The target is an RNase III domain-containing protein from Trametes, possibly a single domain of it.

Target sequence: MPIPTAPALPGDALLEIFVHPASIPANQQTDPNNKFSDGRRLAFLGQKMTELAYMDAMSEKWPNVQAIQLQTLVNSTIHGFMEKCVNAYRWKERVRGFPQNVDILHDHEEAYRLFRAYAGAVYVEHGYDILKSWIKDLTLL

Starting minibinder: SNLSPEAAELIEEEMDEVRQVVEMLLDAGDKSEAEFALRSIEPYLLEVYREYLEENGESGAAGVEAAEAEVSERAEDLIEELREALDERLN

Modelled complex:
Amino acid sequence: MPIPTAPALPGDALLEIFVHPASIPANQQTDPNNKFSDGRRLAFLGQKMTELAYMDAMSEKWPNVQAIQLQTLVNSTIHGFMEKCVNAYRWKERVRGFPQNVDILHDHEEAYRLFRAYAGAVYVEHGYDILKSWIKDLTLL
Amino acid sequence: SNLSPEAAELIEEEMDEVRQVVEMLLDAGDKSEAEFALRSIEPYLLEVYREYLEENGESGAAGVEAAEAEVSERAEDLIEELREALDERLN
């Protein structure tokens, strides 16, 4: 089955997501007039929202596991999930502004950042119901 | 050990929880989620340790790099252990 089309995002969001952190000045301030500013904030928000949506999907798949098991299931599988999705979307190929000594295509931390930033932007642009539906579809592949 | 007794106990408790989850996945024959777990163990345990450091105000302290290397080493040992179990039961 082909990977589901990721929810559409405006250019402002894509610019924040696909610029590598190394190209962002340390003193750069968040722009309050741009709801996607900046990629670090998006990745942080997306981390929390991805965990929630993934837990939501896992709770449906495993309706009888106890709370501690559900928490561990989510936390101990989510990195592999994110990396599989990022690889399937080939998002590492879209990243710009990384140092020459970075092997971006094999950078696990970049995969996690990309998924989280994209998910954060989906949440900001489309809300939780669309984010949840997308992540649930991704868990079915 | 480069980990305080408190941090080492935390990491070992989390490793035991991961073993229980992987056992559940193997019992269900869920090879995909078991593979996700193997790829997630190291980043997960490092996140646990980094949260511990933040809660104790020790982020950036001397010796953190060596401690994280030990967490990674323990993660690699667990991955090897669980890979053998996965191969025996699902391959």

Every structure and binding outcome described here is a computed prediction, and none has been measured.

## Candidate 1: positions 33 and 47

The first candidate is E33→D + E47→F. Binder E33 hydrogen-bonds to target Y54, while binder E47 hydrogen-bonds to target H79 and forms a salt bridge with R116. Predicted binding is preserved, and the starting design remains the incumbent.

D33 pairs with target K61 and rests against W62, and F47 lies against H79. Binder R50 gains a salt bridge to target E109, but binder M24 slips off W62 and L73. The gains and losses appear to cancel.

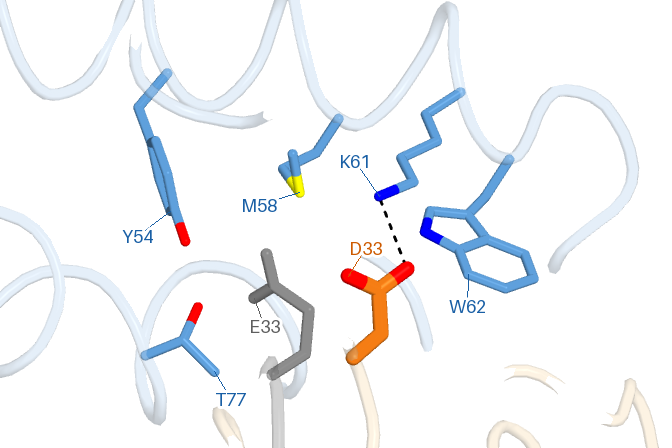
E33→D near target Y54, K61 and W62, with the old side chain gray, the new one orange and target residues blue. Only one of the repeated predictions is pictured each time, with dashes for its possible hydrogen bonds; some don't hold up in repeat predictions, and the text doesn't count them.

## Candidate 2: positions 36 and 40

Next comes F36→D + S40→I. Binder F36 lies across target T77, G80, F81 and K84. Binder S40 sits against S76, T77 and H79, hydrogen-bonding to the backbone of T77, H79 and G80. With both installed, the binder is predicted to be far inferior.

No reliable complex emerges. Isoleucine is bulkier than serine and has no hydroxyl to offer the target backbone, a plausible cause, although the two substitutions are not separated here.

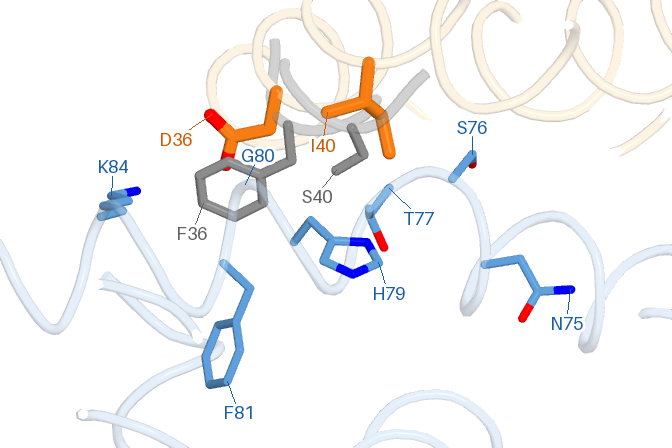
S40→I and F36→D beside target S76, T77, H79, G80, F81 and K84.

## Candidate 3: positions 32 and 37

In S32→A + A37→S, both sites are on the binder's second helix. S32 has no steady partner, and A37 only grazes target S76 and T77. The prediction is an improvement, and this candidate becomes the incumbent.

A32 brushes target L141, S37 stays in light contact with S76 and T77, and binder E47 loses its salt bridge to R116. These contacts do not explain the gain, and neither substitution can be credited alone.

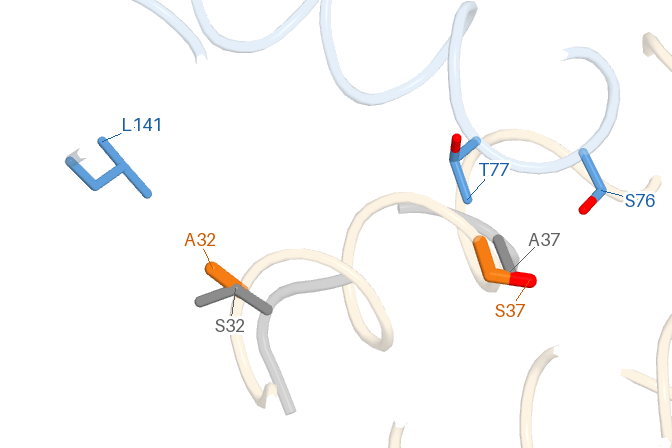
A37→S and S32→A with target S76, T77 and L141.

## Candidate 4: positions 25 and 39

This candidate carries L25→F + R39→A. L25, on the binder's first helix, nestles against target W62 and L73, while binder R39 skims G80 and Y112. Computed binding is greatly diminished.

F25 keeps leucine's partners, and A39 has no steady contact. Binder M24 leaves target L73, E33 loses its hydrogen bond to Y54, and S40 loses its packing against S76. The larger ring may push neighbors out of place, though the missing arginine could also matter.

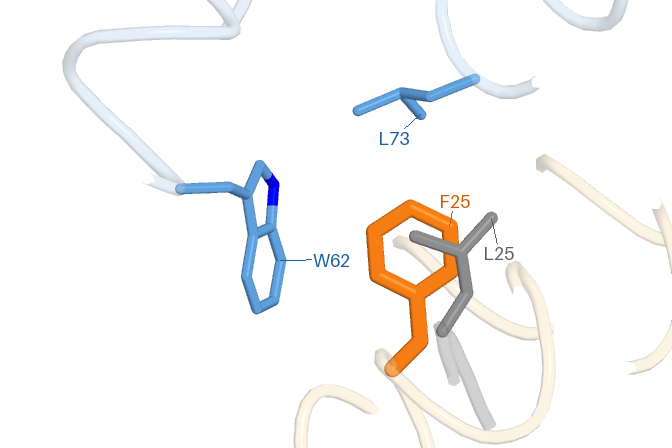
L25→F against target W62 and L73.

## Candidate 5: position 28

A28→V enlarges a binder residue that rests on target W62. With valine installed, the binder is expected to be much weaker.

The model cannot place it confidently on the target. The first helix probably passes so close to the tryptophan that a methyl group fits but a branched side chain does not.

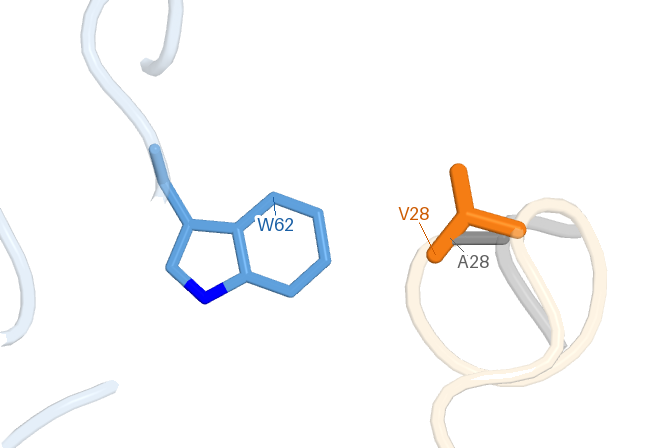
A28→V next to target W62.

## Candidate 6: positions 21 and 40

V21→Y + S40→K changes binder V21, which sits on target T72 and L73, and binder S40, with its bonds to the target backbone. The prediction is a large regression from the incumbent.

There is no dependable pose to inspect. Both substitutions put a much larger side chain into close contact with the target, so either could keep the surfaces apart.

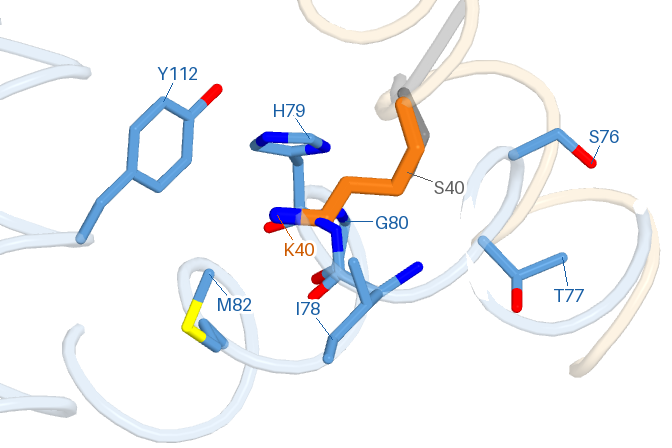
S40→K laid onto the earlier design's pose, among target S76, T77, I78, H79 and G80.

## Candidate 7: positions 17 and 37

The substitutions are E17→M + S37→F. Binder E17 lightly touches target T72, and binder S37 does the same with S76 and T77. Modelled binding is sharply diminished.

The binder's placement becomes uncertain. Phenylalanine may need more room than position 37 offers, but the methionine's share is unknown.

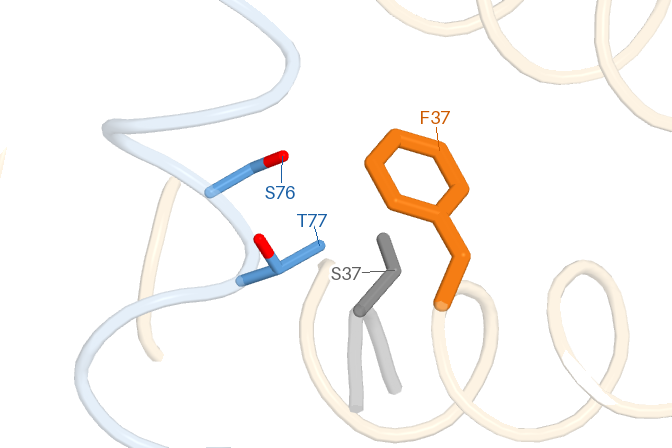
S37→F beside target S76 and T77.

## Candidate 8: positions 25 and 36

L25→V + F36→D alters the binder leucine on target W62 and L73 and the binder phenylalanine covering T77, G80, F81 and K84. With these installed, the binder is predicted to be far superior, and it takes over as the incumbent.

D36 keeps contact with G80 and F81 and forms a salt bridge with K84. V25 retains W62, while binder E33 now reaches target L73. A carboxylate suits the nearby lysine, and a smaller residue at 25 may let the helices settle, but their contributions cannot be separated. Since F36→D also appeared in candidate 2, suspicion there shifts toward S40→I.

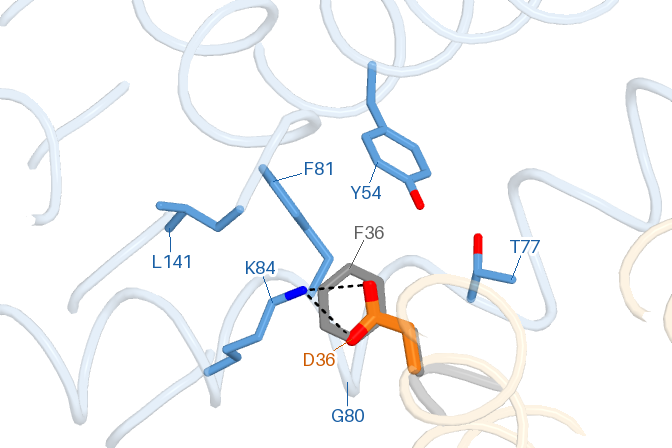
F36→D among target T77, G80, F81 and K84.

## Candidate 9: position 21

V21→L adds one carbon to the binder side chain facing target T72 and L73. The computed result is a steep regression from the incumbent.

No convincing complex is found. Both residues are hydrophobic, so size or shape is the likely problem, which also fits the result with tyrosine in candidate 6.

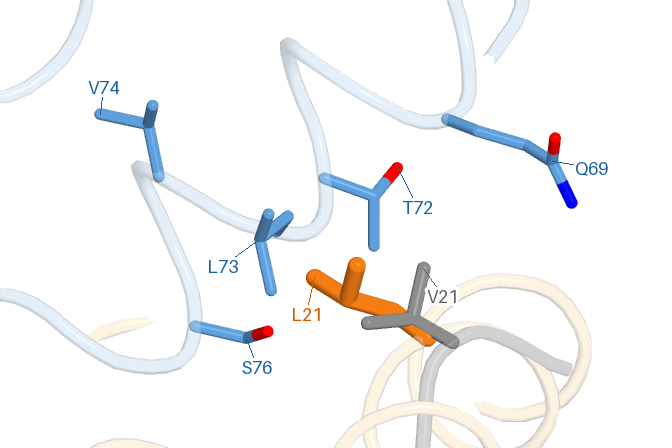
V21→L laid onto the earlier design's pose, near target Q69, T72, L73 and S76.

## Candidate 10: positions 39 and 43

Here the pair is R39→Q + P43→F. Binder R39 grazes target G80, and binder P43 tucks against H79 and Y112. Predicted binding is diminished.

Q39 still just reaches G80, and F43 adds target E109 to proline's partners. However, binder S37 and E47 lose hydrogen bonds to the S76 backbone and H79, respectively, and S40 no longer packs against H79. The bigger ring may gain its contact at the expense of these neighbors.

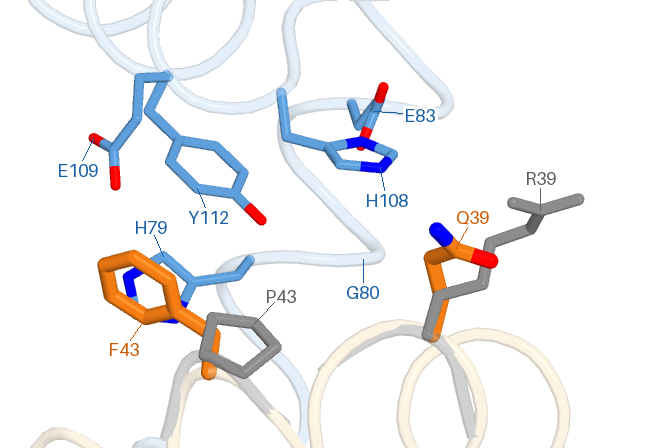
P43→F and R39→Q with target H79, G80, E109 and Y112.

## Candidate 11: position 37

In the incumbent, binder S37 hydrogen-bonds to the backbone of target S76. S37→T keeps the hydroxyl and adds a methyl group. With threonine installed, the binder is predicted to be far inferior.

T37 loses that bond and only skims S76 and T77, while binder E33 comes off target L73. A new hydrogen bond from binder E17 to T72 does not compensate. The site seems too tight for branching, which would misalign the hydroxyl.

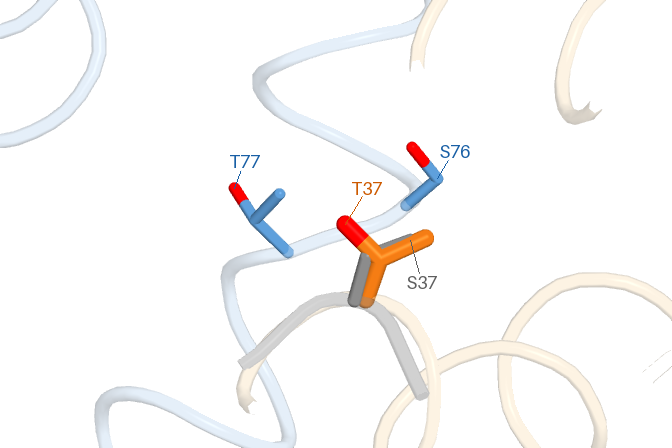
S37→T alongside target S76 and T77.

## Candidate 12: position 33

E33→L replaces a binder glutamate that now forms a salt bridge with target K61 and lies against L73 and T77. The prediction is an improvement, making this the new incumbent.

L33 keeps L73 and T77 and adds target M58 and W62. This largely nonpolar patch probably favors leucine over a charge that is costly to strip of water. K61 still has a partner in binder D30.

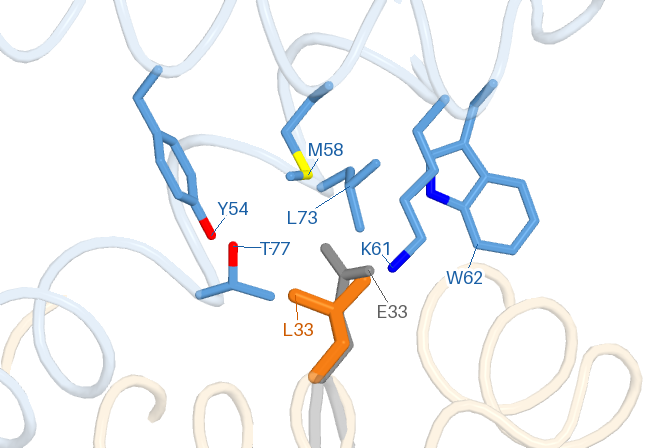
E33→L amid target M58, K61, W62, L73 and T77.

## Candidate 13: positions 25 and 36

V25→N + D36→Q puts amides at two binder sites. V25 now touches target W62 and L73 only lightly, and D36 contacts G80 and F81 while pairing with K84. Computed binding is greatly diminished.

Q36 keeps G80 and F81 and hydrogen-bonds to Y54 and the T77 backbone, but the salt bridge is gone. N25 brings a polar group beside the nonpolar W62 and L73. Either change could outweigh the new hydrogen bonds.

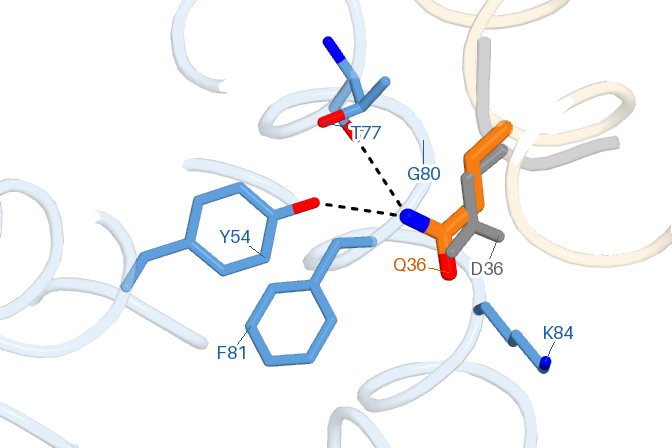
D36→Q near target Y54, T77, G80, F81 and K84.

## Candidate 14: position 18

V18→H changes a binder residue that just reaches target T72 and S76. With histidine installed, the binder is expected to be weaker.

H18 presses against S76. Binder S40 and Y44 lose their packing on that serine while gaining hydrogen bonds to the S76 backbone and N75, respectively, and M24 leaves target V65. The ring seems to rearrange an existing fit more than add to it.

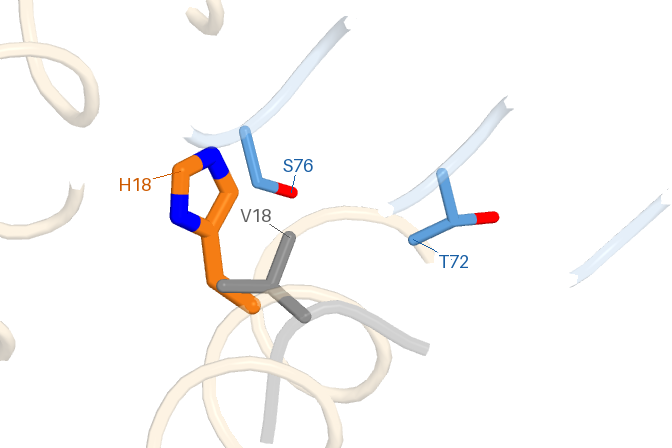
V18→H facing target T72 and S76.

## Candidate 15: positions 33 and 40

L33→Q + S40→N replaces the binder leucine among target M58, W62, L73 and T77, and the binder serine bonded to the backbone of T77, H79 and G80. The prediction is a regression from the incumbent.

Q33 hydrogen-bonds to K61 but retains only W62 of leucine's partners. N40 touches T77 without the backbone bonds, and binder D36 lifts off G80 and F81. Both the lost nonpolar packing and the lost hydrogen bonds are plausible causes.

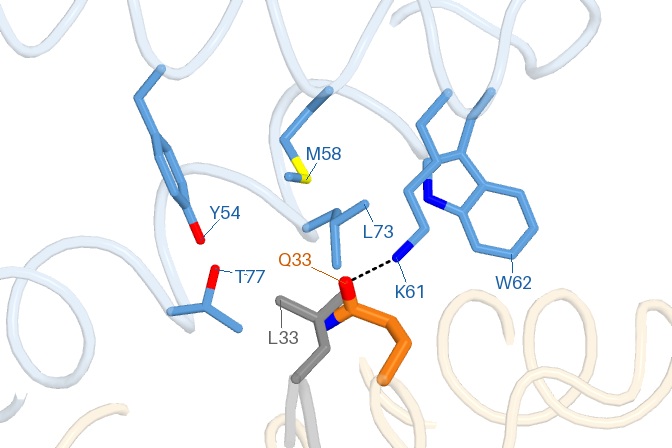
L33→Q with target M58, K61, W62, L73 and T77.

## Candidate 16: positions 17 and 44

The next pair is E17→K + Y44→H. Binder E17 brushes target I68 and T72, and binder Y44 lies on N75 and S76. Predicted binding is preserved, and the incumbent stays.

K17 packs more closely against I68 and T72, while H44 keeps tyrosine's partners. Neither site has a charged partner, which may explain why a charge reversal and a smaller ring are tolerated together.

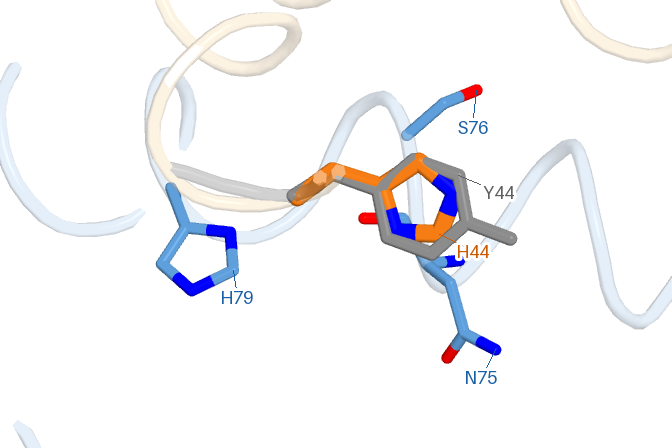
Y44→H beside target N75, S76 and H79.

## Candidate 17: positions 17 and 37

E17→M + S37→F returns, this time on the incumbent carrying V25, L33 and D36. Binder E17 grazes target I68 and T72, and S37 bonds to the S76 backbone. With the pair installed, the binder is predicted to be far inferior.

A pose is available this time. M17 touches I68, and F37 spreads over L73, S76 and T77, but the hydrogen bond disappears and binder M24 loses L73. Given the result with threonine alone, crowding at 37 is the likelier cause.

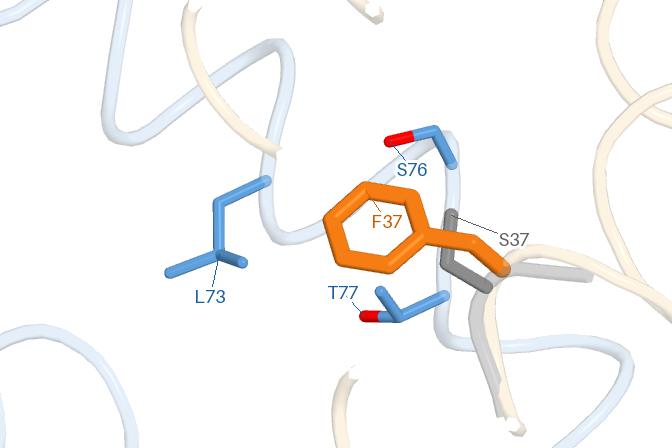
S37→F against target L73, S76 and T77.

## Candidate 18: positions 18 and 32

V18→Q + A32→I enlarges two lightly engaged binder residues, V18 near target T72 and S76, and A32 near K84 and L141. The computed result is a large regression from the incumbent.

Q18 hydrogen-bonds to S76, and I32 settles on L141. Meanwhile binder M24, L33 and D36 lose contact with target L73, T77 and G80, respectively. Added bulk at either edge may pry the center loose.

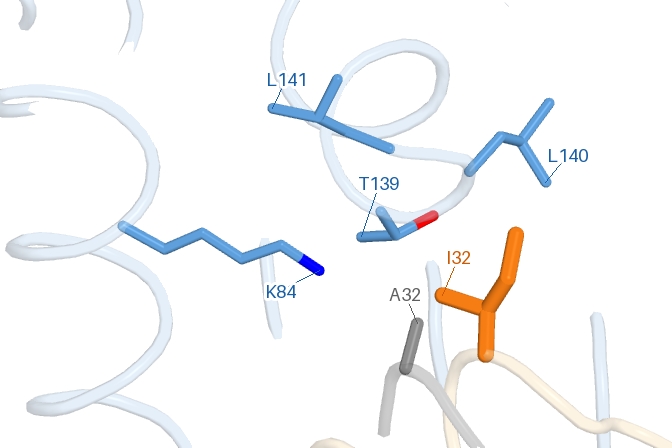
A32→I near target K84, L140 and L141.

## What this target wants

The best design is candidate 12, which carries L25→V + S32→A + E33→L + F36→D + A37→S. Its modelled interface is confident, and it is predicted to bind far better than the starting design.

Final minibinder: SNLSPEAAELIEEEMDEVRQVVEMVLDAGDKALAEDSLRSIEPYLLEVYREYLEENGESGAAGVEAAEAEVSERAEDLIEELREALDERLN

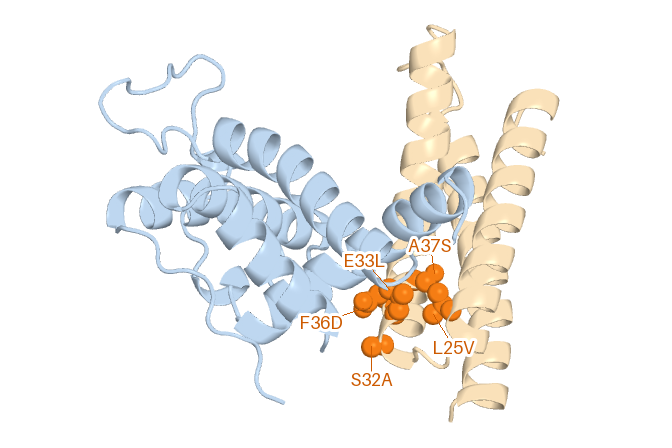
The final complex, with the target pale blue, the binder pale orange and side chains that differ from the start shown as orange spheres.

The predictions favor closely fitted nonpolar side chains on the target patch formed by M58, W62, V65, T72 and L73. Binder V21, M24, A28 and L33 cover it, with V25 at its margin. Leucine improves on glutamate at 33, whereas even slight enlargement at 21 or 28 costs a confident pose.

Along target S76 to G80, they favor small polar residues that reach the backbone, namely the serines at binder positions 37 and 40. Every candidate that enlarges either one is predicted to bind less well. Binder P43, Y44 and E47 extend the interface over target N75, H79 and Y112, with some apparent freedom at 44 and 47.

Acidic side chains appear best placed beside the target's lysines, with binder D30 at K61 and D36 at K84, although the aspartate at 36 is never tested alone. The predictions argue against polar residues in the nonpolar patch and against extra bulk at binder positions 18, 25, 32 and 43, where candidates with larger side chains lose established contacts elsewhere.